# Designing a nanobody against a cupin domain protein

The target is an (S)-ureidoglycine aminohydrolase cupin domain-containing protein from Roseobacteraceae.

Target sequence: MTAAAGQGAFCPQTDIPNPETPMSLLVPLDPSPDFAPKEATAAPERLLEGAPSFKTWELDTALAEAAKWGKIRTGIWEATAGKTISIKGETFEFCHILSGRCEISEDGGETHVFGAGDSFVMKPGFTGSRNTLETVKKIFVIAS

Starting nanobody, numbered sequentially along the chain: EVQLVESGGGLVQAGGSLRLSCVASGIELGKYIMAWYRQPPGNERDWVATIFGGSGYYADSVKGRFTVSRDNAKNTLYLQMNSLEPEDTATYYCWDFKRQIWGQGTLVTVSS

Here is the predicted structure of the unmutated complex.
Amino acid sequence: MTAAAGQGAFCPQTDIPNPETPMSLLVPLDPSPDFAPKEATAAPERLLEGAPSFKTWELDTALAEAAKWGKIRTGIWEATAGKTISIKGETFEFCHILSGRCEISEDGGETHVFGAGDSFVMKPGFTGSRNTLETVKKIFVIAS
Amino acid sequence: EVQLVESGGGLVQAGGSLRLSCVASGIELGKYIMAWYRQPPGNERDWVATIFGGSGYYADSVKGRFTVSRDNAKNTLYLQMNSLEPEDTATYYCWDFKRQIWGQGTLVTVSS
């Protein structure tokens, strides 16, 4: 996942009822979060073209620390145009593109183009590049 | 076991050139993204160059002076360093992005 680990807080929900319970196990994802994201730019060693910037909104940082089968991160990620190296290491990542357009190329393999409505998985061991052509917003699920 | 072994460092005058080598065992370098980093005395490791596919990518401080390449027949990554400056003094490491392993390093000292 090129989106860096980030800090998120629960945010006030504008169109969802505010439950009276101390905790909810059903957590809606707002594709337009109203809390501040963690902001980043491409690390120089991963930057191939352009000057992309990244924003990460973490849905539930408590689960990221406590899941019995590893860390699970969910949230919204946004990237402006640019090309970077993408390395997953031991990380699994599911992505669903909400808007924008990008190319994902596997090192030694093929290039795929993804736009709004598309989904894909990057398995552990994936090494390649992401070329964001039009600002991408996506839902991500990362297990590590 | 996968190992990366750097060589080719030494003492060189400012303006001079050196070619560093990184020989890999246990992996085929031609399929992987590889990089060179350097650690100046008393400082953190800094990225120097990456080879991705057939293309090299460079930190601004070395662009135009350094060239990364590889020889798949010898399973070796190279860093050609030209127009060396005292600020290039560092221990140089090769790095395998996929396996996240370092070599042992080779010392380059550039005297004025």
């Amino acid at each position: 996942m090129t989106a860096a680990a980030g800090q998120g807080a629960f945010c006030p929900q504008t169109d969802i009822p505010n439950p009276e319970t101390p905790m909810s196990l059903l957590v809606p994802l707002d594709p337009s979060p109203d809390f501040a994201p963690k902001e980043a730019t491409a690390a120089p060693e991963r930057l191939l073209e352009g000057a992309p910037s990244f924003k990460t909104w973490e849905l539930d940082t408590a689960l990221a620390e406590a899941a019995k089968w590893g860390k699970i991160r969910t949230g919204i990620w946004e990237a402006t145009a640019g090309k970077t190296i993408s390395i997953k290491g031991e990380t699994f990542e599911f992505c669903h593109i909400l808007s924008g357009r990008c190319e994902i190329s596997e090192d030694g393999g093929e290039t795929h183009v993804f736009g709004a409505g598309d989904s894909f998985v990057m398995k552990p061991g994936f090494t390649g590049s992401r070329n964001t052509l039009e600002t991408v917003k996506k839902i991500f699920v990362i297990a590590s | 076991e996968v190992q990366l072994v750097e060589s080719g460092g030494g003492l060189v005058q400012a303006g001079g050139s050196l070619r560093l080598s990184c020989v890999a065992s246990g992996i085929e370098l031609g399929k992987y993204i590889m990089a060179w980093y350097r650690q100046p005395p008393g400082n953190e490791r800094d990225w120097v160059a990456t080879i991705f596919g057939g293309s090299g990518y460079y930190a601004d401080s070395v662009k135009g002076r350094f060239t990364v390449s590889r020889d798949n027949a010898k399973n070796t990554l190279y860093l050609q360093m030209n127009s060396l400056e005292p600020e290039d003094t560092a221990t140089y490491y090769c790095w395998d992005f996929k396996r996240q392993i370092w070599g042992q390093g080779t010392l380059v000292t550039v005297s004025s």

All structures and binding outcomes here are computed, not measured.

## 1. I33E/F97P/K98Y

I33E/F97P/K98Y versus the starting nanobody: weaker predicted binding. The mutations put a charge in CDR1, and remove a positive charge and stiffen the backbone in CDR3. Neither design has a reliable placement on the target, so contacts cannot explain the drop. The starting design remains the parent, the best so far and the basis of the next variant.

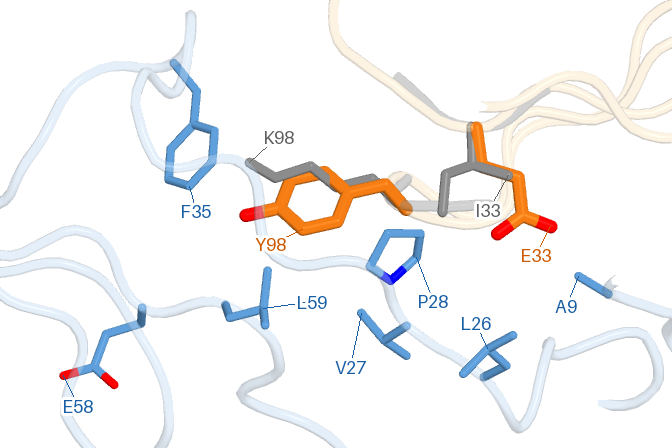
I33E and K98Y near target L26, F35 and E58, with the parent overlaid on the variant's pose; old side chains are gray, new ones orange and target residues blue. Throughout, dashed lines are the polar contacts of just the one model drawn; the text follows the consensus of the predictions, so the two can differ.

## 2. K98L

Consider K98L: relative to the parent, predicted affinity is lowered. Leucine makes this charged CDR3 position hydrophobic. The charge may matter, but there is no trustworthy pose to check.

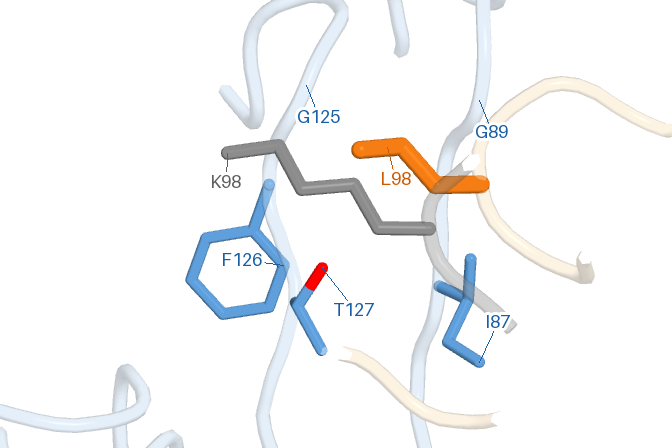
K98L near target I87, F126 and T127.

## 3. K98R

The K98R variant is modelled as about equivalent to the parent. Its placement is still uncertain, though the contrast with leucine suggests a preference for positive charge here. K98 stays.

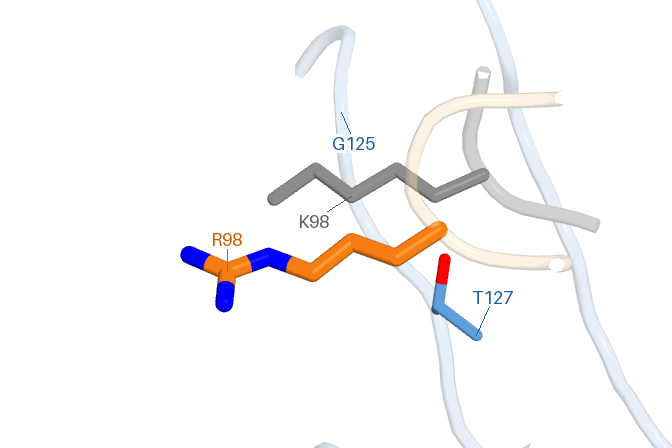
K98R near target G125 and T127.

## 4. Y32L/I33F/F97E

Following Y32L/I33F/F97E, the nanobody is predicted to bind more weakly. The aromatic ring in CDR1 moves along by one position, and an acid replaces a ring in CDR3. With no dependable pose, the cause remains open.

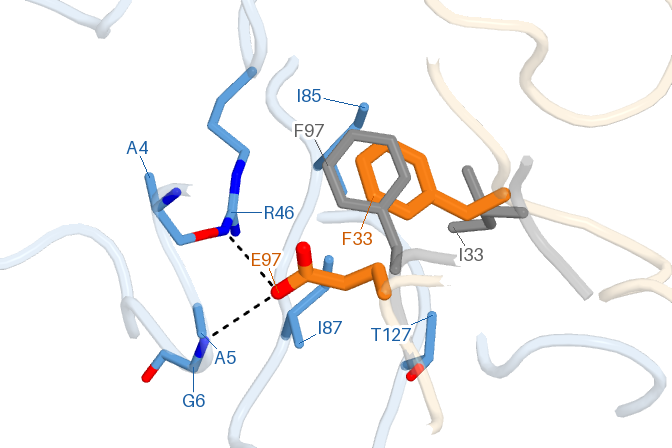
I33F and F97E near target R46, I85, I87 and T127.

## 5. F52E

The nanobody with F52E is expected to bind more tightly than the parent. A credible pose now emerges, in which E52 in CDR2 forms a salt bridge with target K83. That charge pair plausibly helps settle the binder at one site. F52E is carried forward.

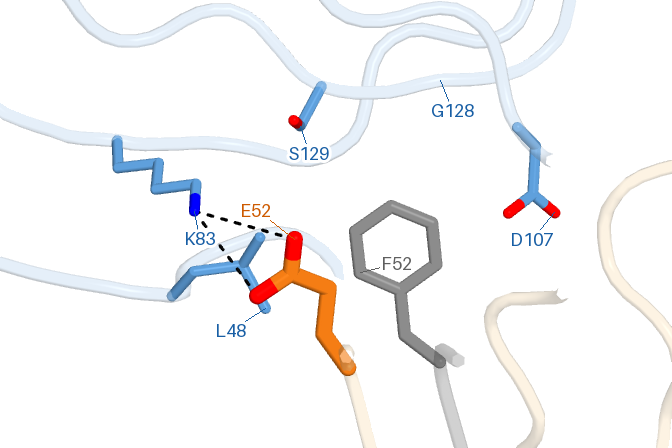
F52E near target L48, K83 and D107.

## 6. M34L/E52P/R99H

M34L/E52P/R99H versus the parent: far weaker predicted binding. Binder M34 and R99 have no consistent target partners in the parent, whereas E52 pairs with target K83. Proline cannot make that salt bridge and restricts the backbone, which may be why the pose becomes uncertain, though the other mutations could contribute.

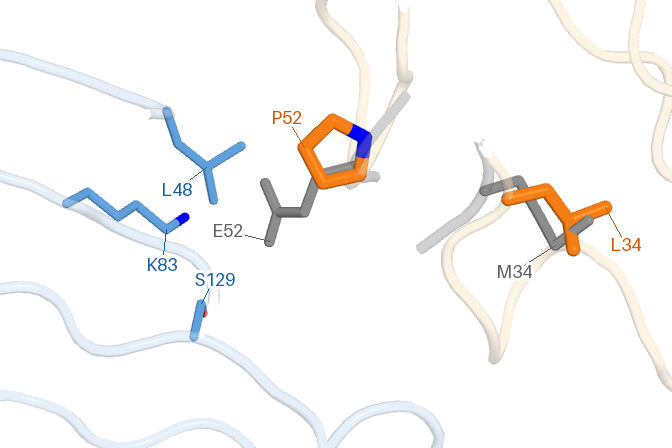
E52P and M34L overlaid on the parent's pose, with target L48, K83 and S129.

## 7. I33W/Y57L

Consider I33W/Y57L: computed affinity falls sharply. In the parent, I33 rests against target I85, D107 and G128, with a backbone hydrogen bond to D107, while Y57 leans on target L48. The variant has no well-defined pose. Tryptophan may be too bulky for this spot, but its effect cannot be separated from that of Y57L.

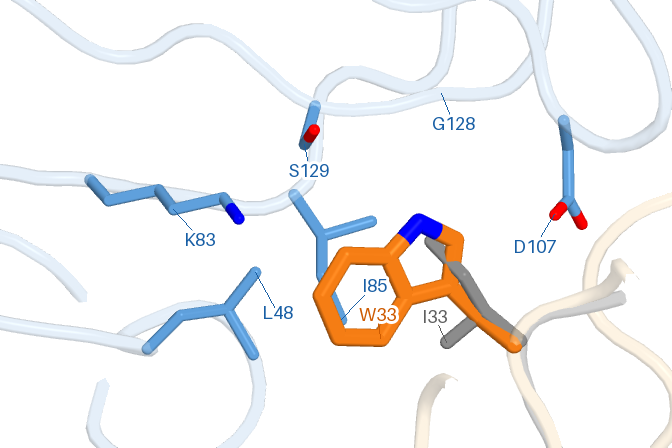
I33W overlaid on the parent's pose, with target I85, D107 and G128.

## 8. I33Q

The I33Q variant is predicted to be a far weaker binder than the parent. This mutation alone is enough to leave the pose unresolved. Glutamine is longer than isoleucine and ends in a polar amide, probably a poor fit beside the target's hydrophobic I85.

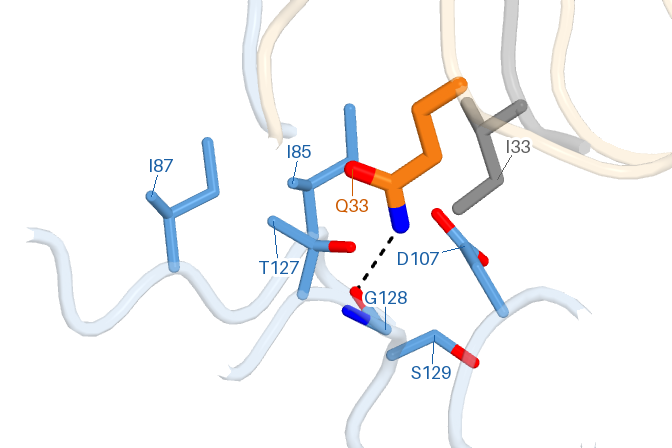
I33Q near target I85, D107 and G128.

## 9. G56W

Following G56W, modelled binding is about as strong as before. Neither glycine nor tryptophan keeps in contact with the target from this CDR2 position, so the added ring seems to have nothing to work with. The parent is unchanged.

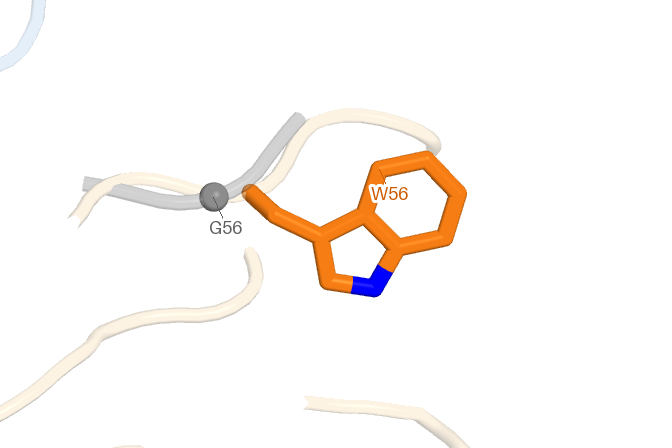
G56W, with no target residue close enough to draw.

## 10. I33S/Y57T

The nanobody with I33S/Y57T is expected to bind about as tightly as the parent. S33 only grazes target I85 and D107, where isoleucine sits snugly. However, T57 preserves the contact with target L48, and binder T50 gains a hydrogen bond to the backbone of target E45. Gains and losses may cancel, and neither mutation is kept.

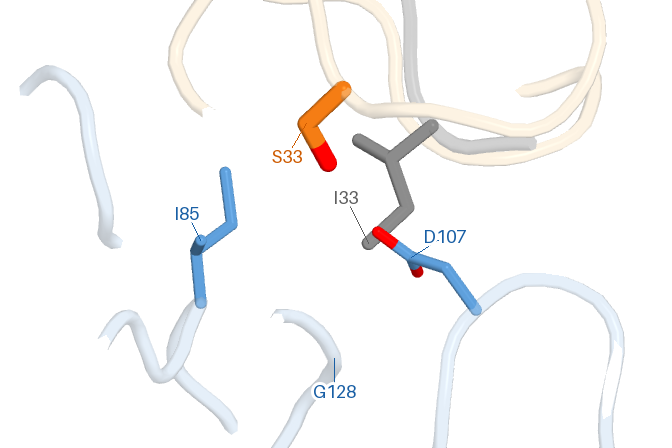
I33S near target I85, D107 and G128.

## 11. I33L/G53K/Y57N

I33L/G53K/Y57N versus the parent: far stronger predicted binding. L33 retains its contacts with target I85 and D107, including the backbone hydrogen bond, and reaches L48 instead of G128. N57 lies against target L48 as tyrosine does, but also hydrogen-bonds to its backbone. Binder K98 gains a hydrogen bond to the backbone of target D107, while K53 has no lasting contact.

Leucine's different branching and the added hydrogen bonds are plausible causes, though no mutation is tested alone. All three are carried forward.

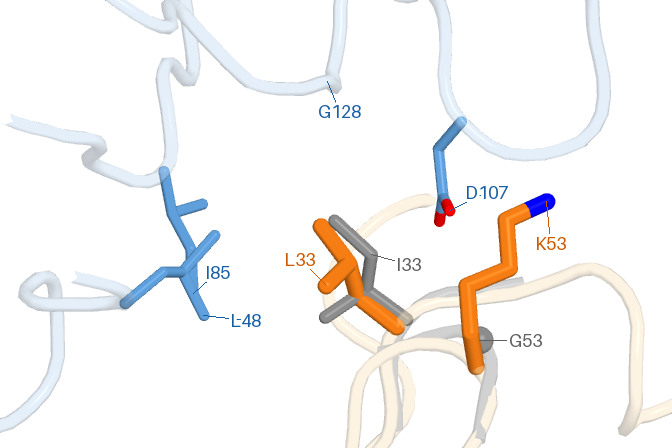
I33L and G53K with target L48, I85 and D107.

## 12. L33I/E52K/N57Y

Consider L33I/E52K/N57Y: predicted affinity is greatly lowered. The variant undoes the leucine and asparagine that engage target L48, and swaps the acidic partner of target K83 for another lysine. Charge repulsion could compound the reversions, but the pose is too uncertain to tell.

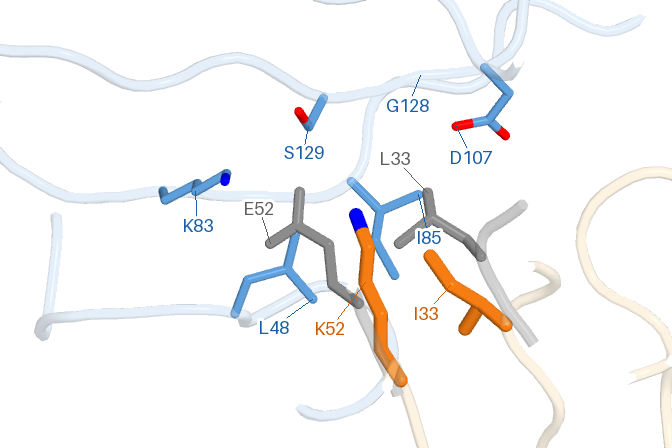
L33I and E52K near target L48, K83 and I85.

## 13. Y32A/E52F

The Y32A/E52F variant is modelled as a stronger binder than the parent. The pose shifts, and F52 gives up the salt bridge with target K83 to spread across target L48, S105, D107, G128 and S129. Where Y32 lies against target D107 and G108, alanine just brushes D107.

Binder K53 now hydrogen-bonds to the backbone of target G109, and S55 to target E49. L33 trades packing against target D107 for T127, and N57 loses its hold on target L48.

Phenylalanine is the original residue at 52, which glutamate outperformed in the earlier prediction. Its value apparently depends on its neighbors, perhaps because they now let the ring settle on the target. Both mutations are kept.

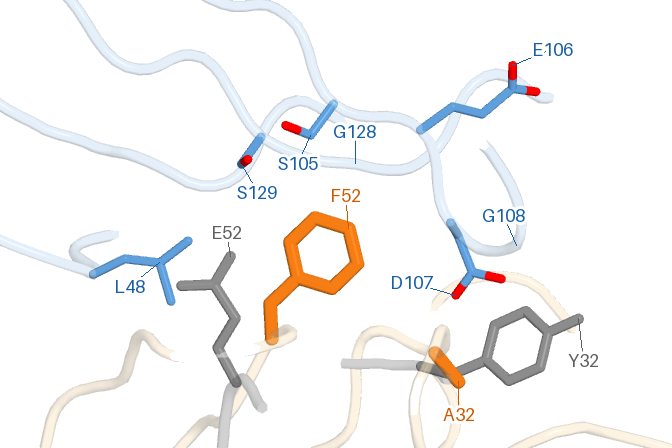
E52F and Y32A near target L48, S105, D107 and G108.

## 14. E28D/G56W

Following E28D/G56W, the nanobody is predicted to bind more strongly. The mutated residues' own contacts do not explain it: neither acid at 28 engages the target consistently, and W56 only skims target L48, much as glycine skims L47 and L48.

The benefit may be indirect. Binder T50 and S55 now press against target L48, and N57 moves a hydrogen bond from the backbone of target P44 to that of L47. This variant becomes the parent.

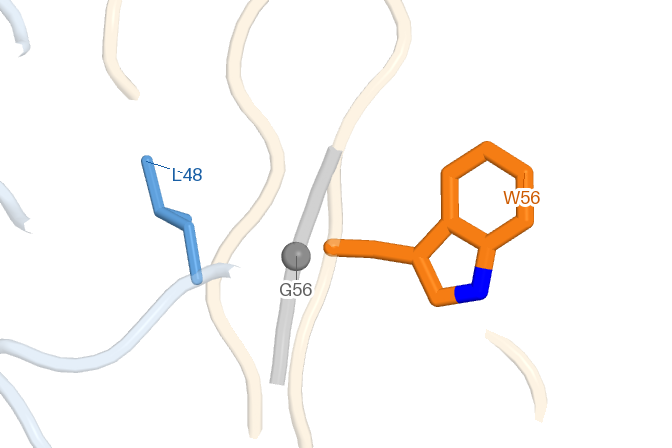
G56W near target L48.

## 15. S55D/N57T

The nanobody with S55D/N57T is expected to bind less tightly than the parent. S55 hydrogen-bonds to both target E49 and K83. Aspartate makes a salt bridge with K83 but brings a negative charge close to E49, a likely penalty.

T57 keeps the hydrogen bond to the backbone of target L47 but no longer nestles against that residue. Binder T50 and F52 also lose their packing against target L48, as does F97 against target I85.

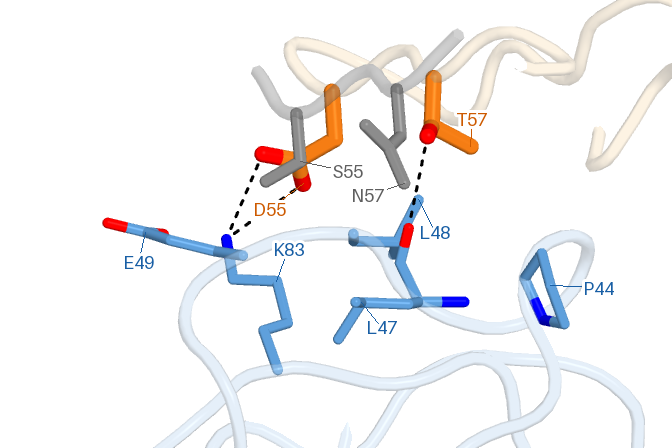
S55D and N57T near target L47, L48, E49 and K83.

## 16. F52M/S55E/N57S

F52M/S55E/N57S versus the parent: far weaker predicted binding. M52 covers only target G128 and S129, a fraction of the ring's footprint. E55, like aspartate, pairs with target K83 while sitting near the like-charged E49. S57 still bonds to the backbone of target L47 but loses asparagine's packing against L47 and L48.

Binder T50 exchanges its contact with target L48 for a hydrogen bond to the E45 backbone, while K31 and K53 lose hydrogen bonds to the target backbone at G108 and E106. Poorer packing and charge repulsion probably both contribute.

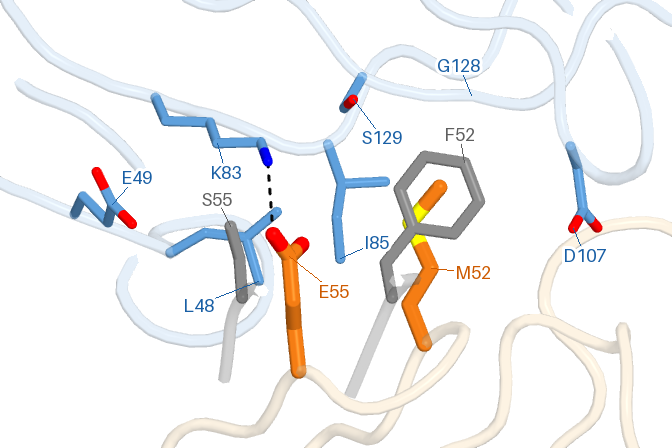
F52M and S55E near target L48, E49, K83 and G128.

## 17. A32R/G54I

Consider A32R/G54I: computed affinity drops steeply. Arginine, like alanine, only brushes target D107, and I54 loses glycine's faint contact with target E49. The clearer losses are next door: binder K31 gives up its packing and backbone hydrogen bond with target G108, and K53 its bond to the backbone of target E106. The larger side chains may disturb the loops that position those lysines.

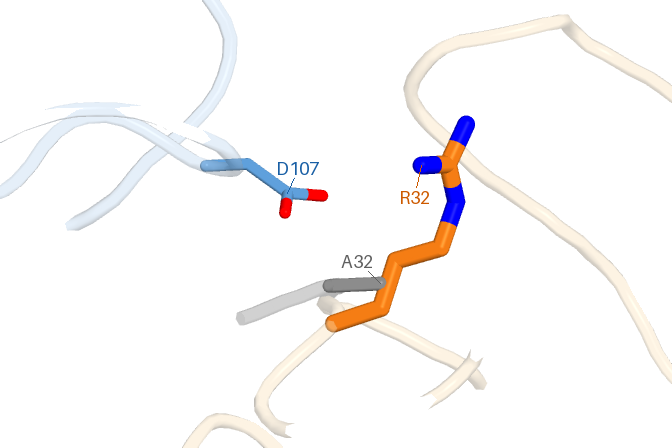
A32R near target D107.

## What the target wants

The best design is variant 14, predicted to bind far more strongly than the start, with a confidently modelled interface. It carries E28D/Y32A/I33L/G53K/G56W/Y57N, with position 52 back at phenylalanine.

Final nanobody: EVQLVESGGGLVQAGGSLRLSCVASGIDLGKALMAWYRQPPGNERDWVATIFKGSWNYADSVKGRFTVSRDNAKNTLYLQMNSLEPEDTATYYCWDFKRQIWGQGTLVTVSS

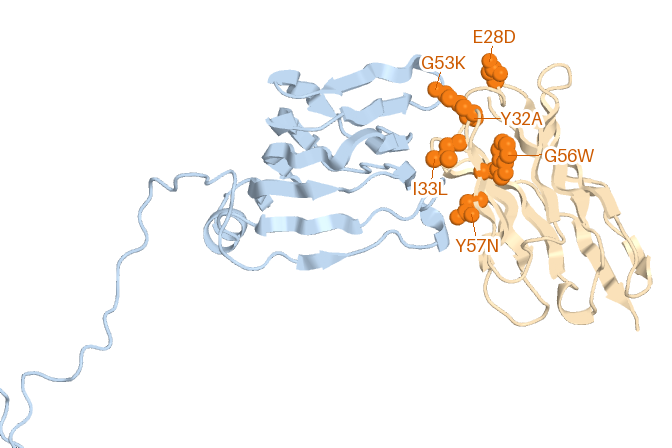
The final complex, with the target pale blue, the binder pale orange and side chains that differ from the start as orange spheres.

The predictions favor a hydrophobic center: leucine at binder position 33 against target I85 and T127, and phenylalanine at 52 spanning target L48, S105, D107, G128 and S129. Glutamate at 52 suits the earlier pose, where it reaches target K83. On the flanks, binder F97 meets target I85 and I87, and framework W47 meets target P44 and E45.

Around that center, they favor hydrogen bonds to the target's backbone: binder K31 to G108, K53 to E106 and G109, and N57 to L47. A small, neutral serine at 55 serves both target E49 and K83. Positive residues suit 98 and 99 beside target D107, which forms a salt bridge with binder R99, though the like-charged binder D96 remains nearby.

The predictions argue against glutamine at 33 and leucine at 98. Less directly, because these come in combination, they also disfavor glutamate or aromatic rings at 33; proline, lysine or methionine at 52; acids at 55; and added bulk at 32 and 54 together.